# Interface mutations in a minibinder against FixK

The starting design was a helical minibinder of 65 residues, set against the nitrogen fixation regulation protein FixK from Kordiimonadales.

Target sequence: MLCAGLDDEFLPALNAISSKVTLEKGENLFIEGDRSTYVYNVIEGFLRLSRLGQDGRRQVLGFLTTGDYLGHTSRSEYTLSAEALSDLKVCRFRREDLQGLLSTYPRFERQFHHMTAGLLDDMLDLVFTIGRKNALERVASFLVYQMDRKSVSDTMPGSIWLPMTRADIADFLGLTLETVSRAFSRMKKNGVISIDHAHTINILDRGRLIDLSEGNG

Starting binder: SALAEFRAYADAFDGEIGDKLQAAYRLLDEIRRDGAISPEELERLAREALIAVQSAYPPWWAKPQ

The predicted pose of the binder on its target:
């Protein structure tokens, strides 16, 4: 299985420095404080990124899936923990080997930089969401983001699979679990979403969900 | 503070990456100034943003001086 998100031109060189790693749900790919030897690319499955703040409270920094890269830090130790939310397959690279490949191929380096610029856009959106939006708007924004991700295109149209818990969503959005639960209940009662067993959410009114996420609902 | 550290980190970049980092700094600073969230919540938000960008754009991708 090939690493996601890159031109076929670079695959032989990339495969030459890669190995595959599989994990089961609940296993850690790496833990905050571990030696930052490796960079990873998600082939299949879902990850949660988290850390403990100085006050001992958990911060959830994001949810990653197919095509996402992680673990590329300049520090000698990881500053985040990465936990599998599902069965997980990743490509693994030694950090220095990947750096060497990027320095050798300017076209590949440009693709990698462009892909990571999208991560800055996601971070800017999160800053705006937490800093400017009310609770219902934040939860709606989270659902719009998940609806627009590539993993949704592999399911029934209008359905999204959310492997994380409501508590994870709360920690990600800076809300309480109860507030997140009320937001889901409200959107369900208003016919914006439905919730199937487990982790499947159906988007019944895409336009209204987007309006809610933007404060136009 | 995390906001001051974020600004210092952002200042090491130019081009598209630098523009996005400066936009993020300006948004964080605006949120701080308007008081929409508590100082504790702002510190957490700024720290989260800093860790995210340090994970996405390590310092060795910055333009040399």
């Amino acid at each position: 299985m090939l690493c996601a998100g890159l031109d076929d031109e670079f695959l032989p060189a990339l495969n030459a420095i890669s190995s595959k790693v599989t994990l089961e749900k609940g296993e850690n790919l790496f833990i905050e404080g571990d030696r930052s030897t490796y960079v990873y690319n998600v082939i299949e499955g879902f990850l949660r990124l988290s850390r403990l703040g100085q006050d001992g409270r958990r911060q959830v920094l994001g949810f990653l899936t197919t095509g996402d890269y992680l673990g590329h830090t300049s520090r000698s130790e990881y500053t985040l923990s990465a936990e599998a939310l599902s069965d997980l397959k990743v490509c693994r690279f030694r950090r220095e080997d990947l750096q060497g490949l990027l320095s050798t191929y300017p076209r590949f380096e440009r693709q990698f930089h462009h892909m990571t610029a999208g991560l800055l856009d996601d971070m800017l959106d999160l800053v705006f969401t937490i800093g400017r939006k009310n609770a219902l708007e934040r939860v709606a924004s989270f659902l719009v983001y998940q609806m627009d991700r590539k993993s949704v295109s592999d399911t029934m149209p209008g359905s999204i699979w959310l492997p994380m818990t409501r508590a994870d969503i709360a920690d990600f959005l800076g809300l309480t679990l109860e507030t997140v639960s009320r937001a889901f209940s409200r959107m369900k009662k208003n016919g914006v979403i439905s919730i199937d067993h487990a982790h499947t959410i159906n988007i019944l009114d895409r336009g209204r969900l987007i309006d809610l996420s933007e404060g136009n609902g | 503070s995390a906001l001051a550290e974020f600004r210092a980190y952002a200042d090491a970049f130019d081009g598209e990456i630098g523009d996005k980092l400066q936009a993020a700094y300006r948004l964080l600073d605006e949120i701080r100034r308007d008081g929409a969230i508590s100082p504790e919540e702002l510190e957490r938000l700024a720290r989260e943003a800093l860790i995210a960008v340090q994970s996405a754009y390590p310092p060795w991708w910055a333009k040399p001086q």

Binder helices 2 and 3 lay along a largely hydrophobic target helix bearing L120, M123, L124 and V127. Helix 3 also reached the target's strands around L61, while binder W60 and W61 rested near target R95 and F112, respectively. All structures and outcomes here were computed rather than measured, and real binding may differ.

## A52F

Binder A52, in helix 3, only grazed target M123. Phenylalanine was predicted to be very helpful and was carried forward. Its ring contacted target L61, L119 and M123, probably filling a hydrophobic hollow between strand and helix that a methyl group had left empty.

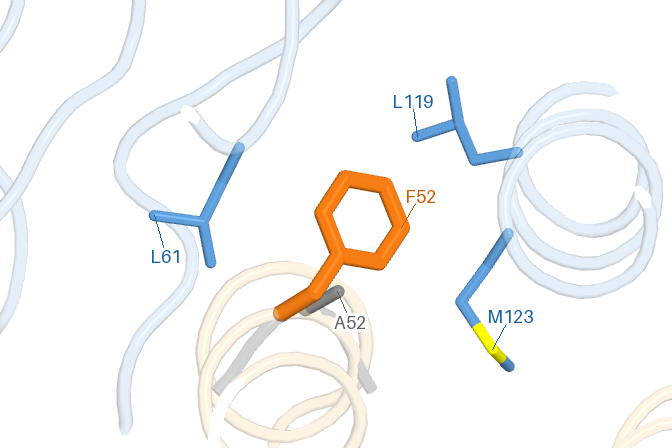
A52F, with the old side chain in gray, the new one in orange, and target L61, L119 and M123 in blue. Only one of the repeated predictions is pictured each time, with dashes for its possible hydrogen bonds; the description keeps to bonds found in a majority of the models.

## A36V

In a binder loop, A36 made marginal contact with target G131. Valine was predicted to be harmless, about level with the best design so far, and was not kept. It engaged G131 just as lightly.

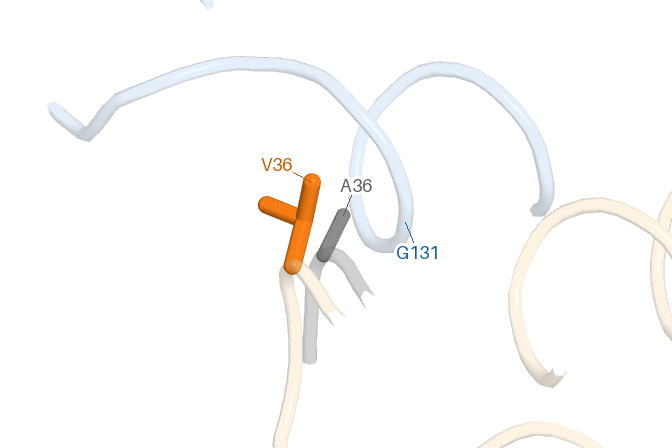
A36V beside target G131.

## I37L

The next loop residue, I37, rested on target G131. The prediction for leucine was neutral, so isoleucine stayed. Leucine retained that contact, as might be expected of an equally large hydrophobic side chain.

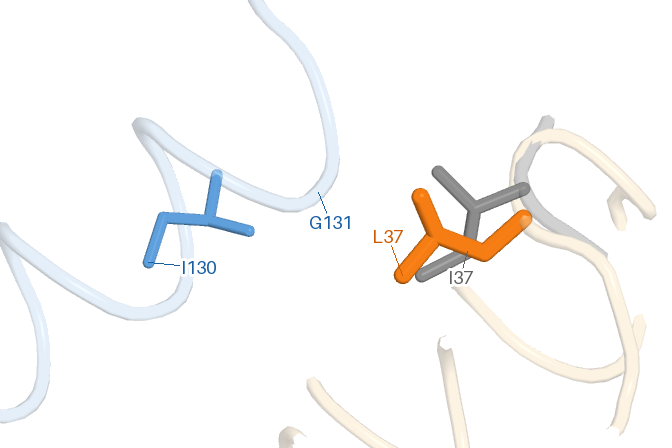
I37L near target I130 and G131.

## F52W

Binder F52 sat among target L61, L119 and M123. Enlarging it to tryptophan was predicted to be harmful, and phenylalanine remained. The indole reached target L49 but lost L119, suggesting that the hollow suited a single ring better than a fused pair.

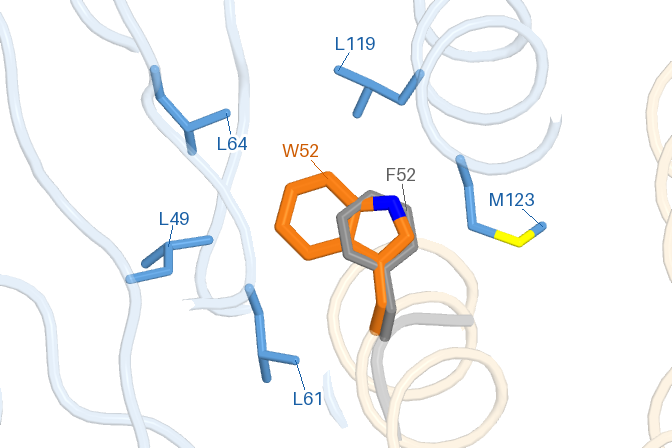
F52W among target L49, L61, L64, L119 and M123.

## E48Y

On binder helix 3, E48 lay against target Q59. Tyrosine was predicted to make little difference and was set aside. It traded Q59 for target L61 and L126, while binder F52 lost its own contact with L61, so gains and losses may have cancelled.

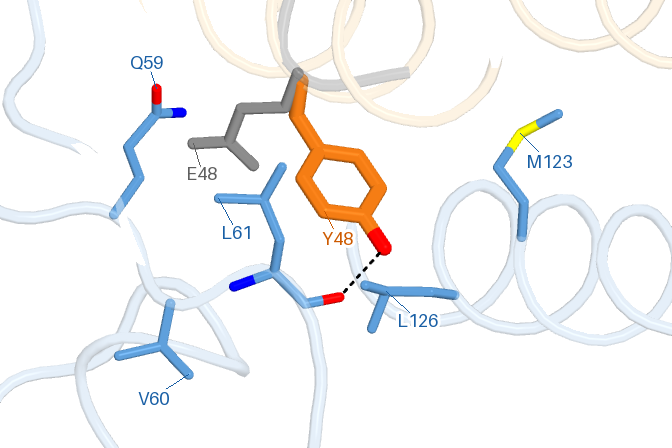
E48Y with target Q59, L61 and L126.

## V53I

V53, also on binder helix 3, touched target M123. Isoleucine came out as harmless in the prediction but was not adopted. It added contact with target L120, though the extra packing brought no clear advantage.

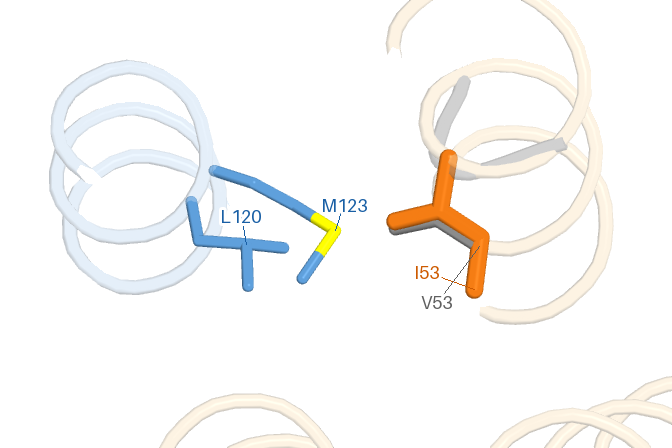
V53I beside target L120 and M123.

## E48N

This variant replaced binder E48, still against target Q59, with asparagine. The mutation was predicted to be helpful and joined the best design so far. N48 contacted target Q59 and L61, and binder S55 formed a backbone hydrogen bond with target H72. Tyrosine had also removed the charge and reached L61, so the benefit more likely came from a compact amide that kept Q59 and left room for binder F52.

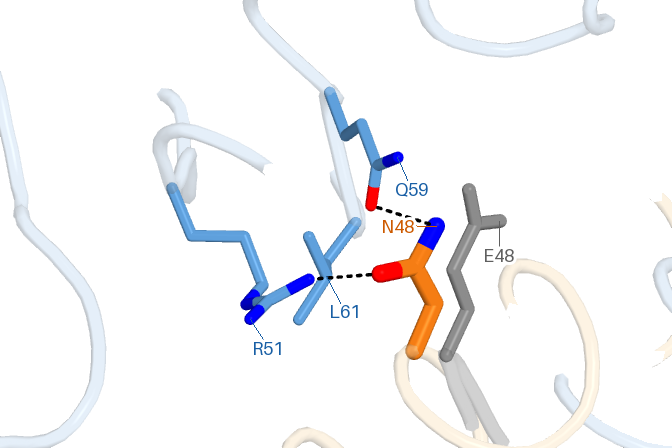
E48N with target R51, Q59 and L61.

## I31W

I31, on binder helix 2, nestled against target V127 and G131. Tryptophan was predicted to be very harmful and was dropped. Although it added target F128 and R132, the salt bridge from binder E30 to R132 disappeared. The bulky ring may have crowded this end of the interface.

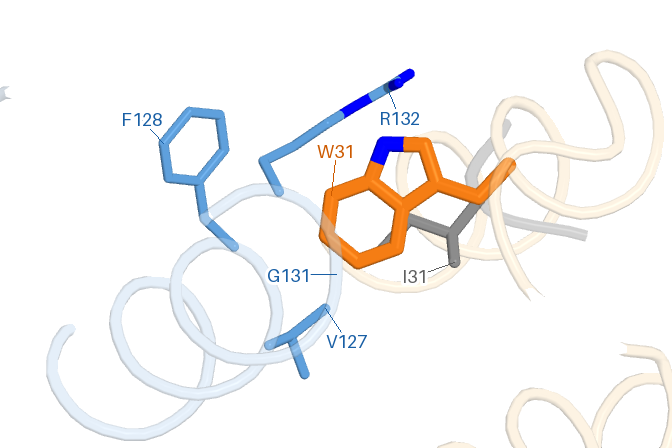
I31W against target V127, F128, G131 and R132.

## A24I

From binder helix 2, A24 contacted target M123 and L124. The prediction marked isoleucine as helpful, and it was kept. It extended to target L120, and binder L27 gained contact with target L124. A larger, branched side chain probably fitted this hydrophobic face more snugly.

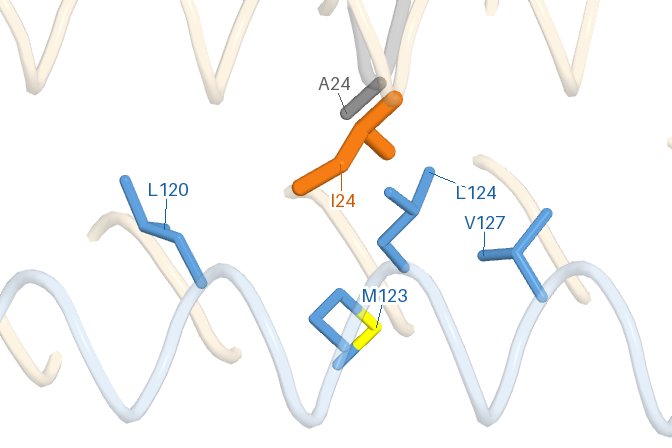
A24I facing target L120, M123, L124 and V127.

## A56V

At the end of binder helix 3, A56 skimmed target H72, T116 and L119. Valine was predicted to be harmless, with no gain, and alanine stayed. Its firmer contact with L119 suggested that there was room for a slightly larger residue.

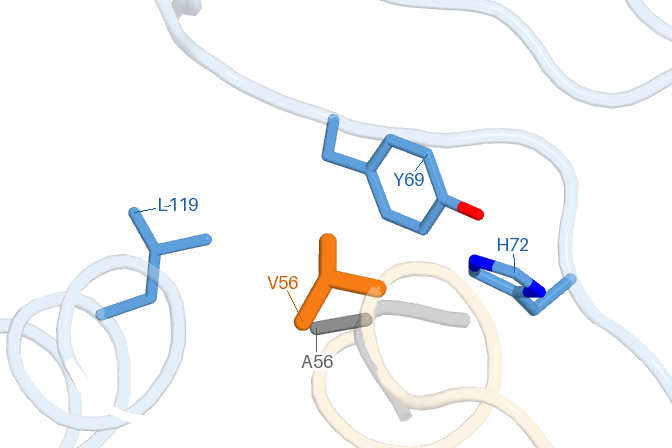
A56V near target Y69, H72 and L119.

## I24V

Binder I24 spanned target L120, M123 and L124. Trimming it to valine had a neutral predicted effect, leaving isoleucine in place. Valine lost L120 but held the other two, implying that branched bulk mattered more here than reaching L120.

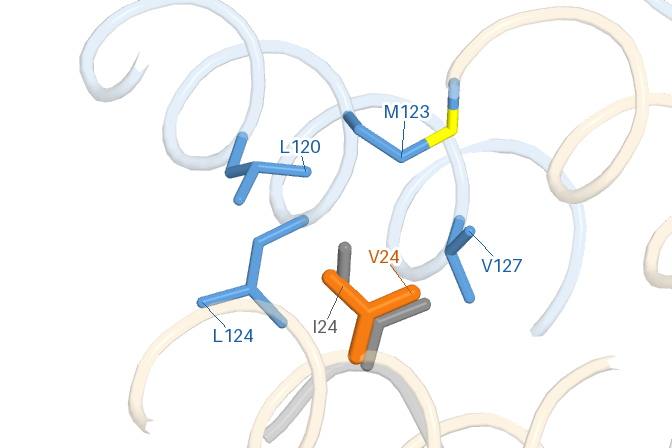
I24V facing target L120, M123, L124 and V127.

## Y57T

In the binder's last loop, Y57 lay on target T116 and L120 and, at this stage, hydrogen-bonded to the backbone of T116 and A117. Threonine was predicted to be helpful and was carried forward. It retained only the packing against T116, but binder I17, F52 and V53 gained contacts with target T116, L119 and M123, respectively. Removing the ring perhaps let both helices settle more closely, outweighing the lost hydrogen bonds.

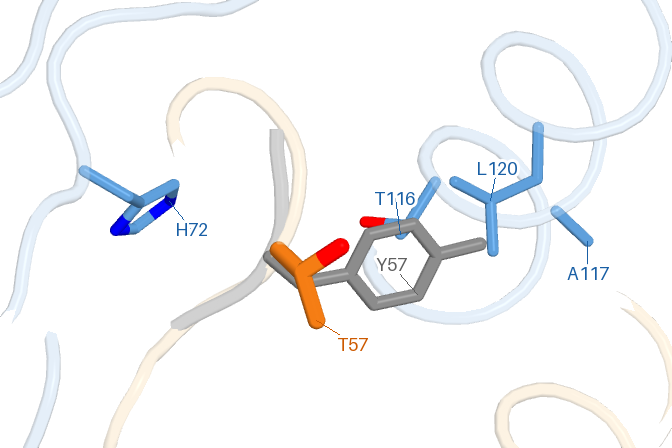
Y57T with target H72, T116, A117 and L120.

## L45W

L45, on binder helix 3, leaned on target V127 and I130. Tryptophan was harmless by prediction and was not taken up. It exchanged V127 for target L126, and binder E41 formed a salt bridge with target R57. The site apparently accepted the bulk without profiting from it.

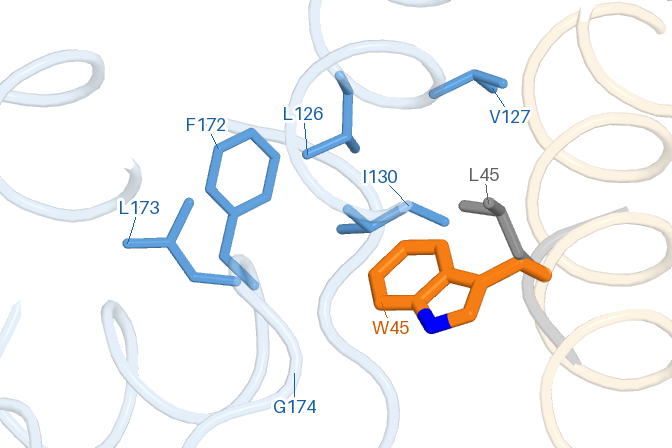
L45W near target L126, V127 and I130.

## Q54R

Binder Q54, in helix 3, brushed target H72 and T73. Essentially no change was predicted for arginine, so glutamine remained. The new positive charge lay near target R75, but flexible side chains and solvent may have softened the repulsion.

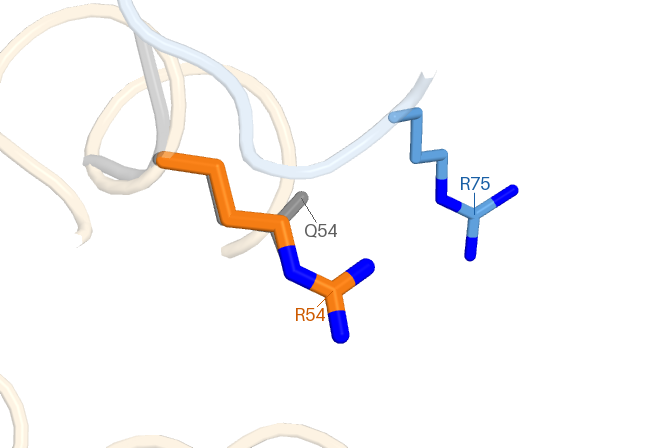
Q54R beside target R75.

## D34H

D34, on binder helix 2, formed a salt bridge with target R132. Histidine was predicted to be harmless, though it was not retained. It scarcely reached R132, suggesting that this bridge was dispensable, perhaps because binder E30 could pair with the same arginine.

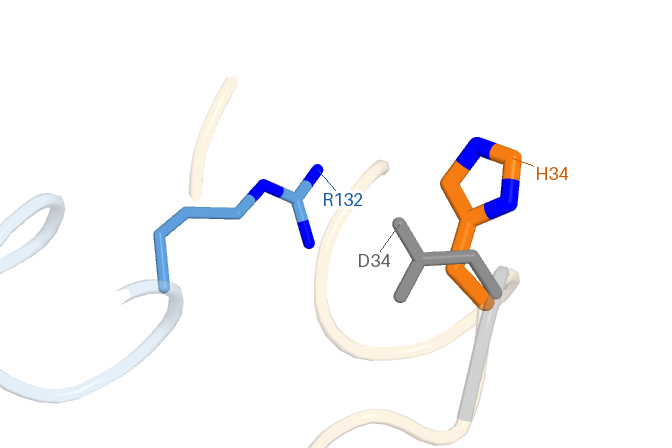
D34H beside target R132.

## I31H

Binder I31, against target V127 and G131, was next changed to histidine. The predicted effect was neutral, and isoleucine stayed. Histidine kept both contacts and hydrogen-bonded to target R132 and the V127 backbone. Being smaller than tryptophan, it probably avoided crowding, while its hydrogen bonds may only have repaid the cost of burying a polar ring.

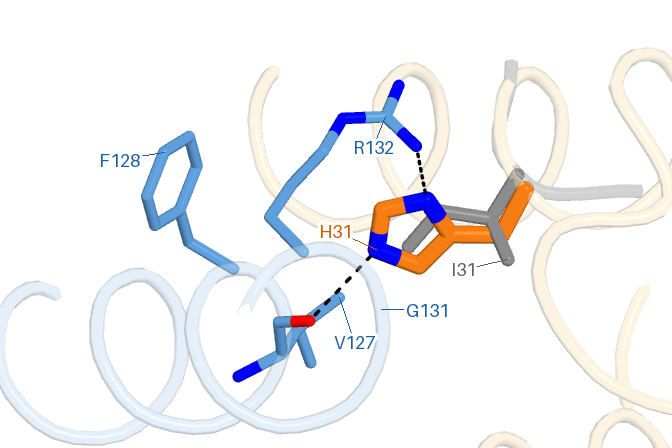
I31H against target V127, F128, G131 and R132.

## A49V

A49, on binder helix 3, sat against target M123. Valine was predicted to be neither helpful nor harmful and was left out. It added target V127, but binder I24 lost M123 and binder F52 lost target L119, so packing seemed to shift rather than improve.

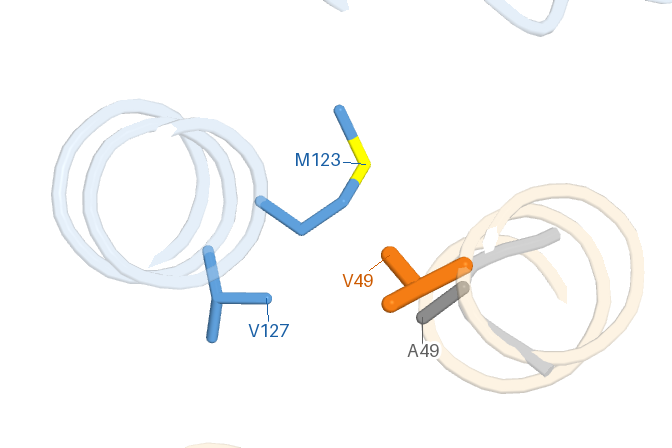
A49V beside target M123 and V127.

## S55N

S55, in binder helix 3, made backbone-to-backbone hydrogen bonds with target G71 and H72. Asparagine was predicted to be harmless, and the best design so far stood. It still hydrogen-bonded to both and added contacts with target L70 and L80. The contacts did not explain the lack of gain.

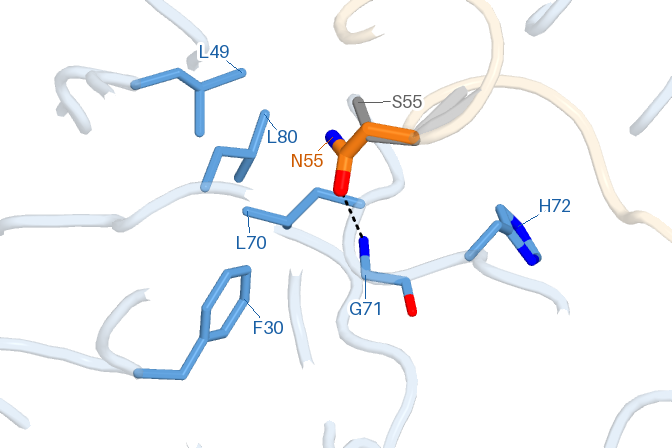
S55N among target L70, G71, H72 and L80.

## The final design and what FixK favored

The best design overall combined A24I, E48N, A52F and Y57T. It was predicted to be far better than the start, and its interface was modelled with confidence.

Final binder: SALAEFRAYADAFDGEIGDKLQAIYRLLDEIRRDGAISPEELERLARNALIFVQSATPPWWAKPQ

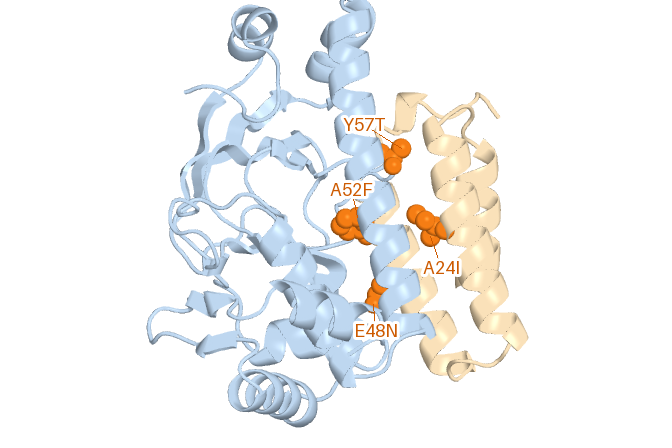
The whole final complex, with the target in pale blue, the binder in pale orange and side chains that differ from the start as orange spheres.

The predictions favored a continuous hydrophobic surface against the target helix from L119 to V127. On the binder, the clearest preference was for phenylalanine at 52, bridging that helix and target L61. Isoleucine or valine suited position 24, a compact amide suited 48, and threonine did better than tyrosine at 57. Binder L27, I31, L45 and I51 extended the packing, E30 paired with target R132, and W60 and W61 covered a neighboring patch, although several of these were never varied.

The predictions argued against tryptophan at binder position 52 and especially at 31, and against leaving only alanine at 24 or 52. Elsewhere, added contacts often changed little, so the favored side chains appeared to be those that filled the available space without displacing their neighbors.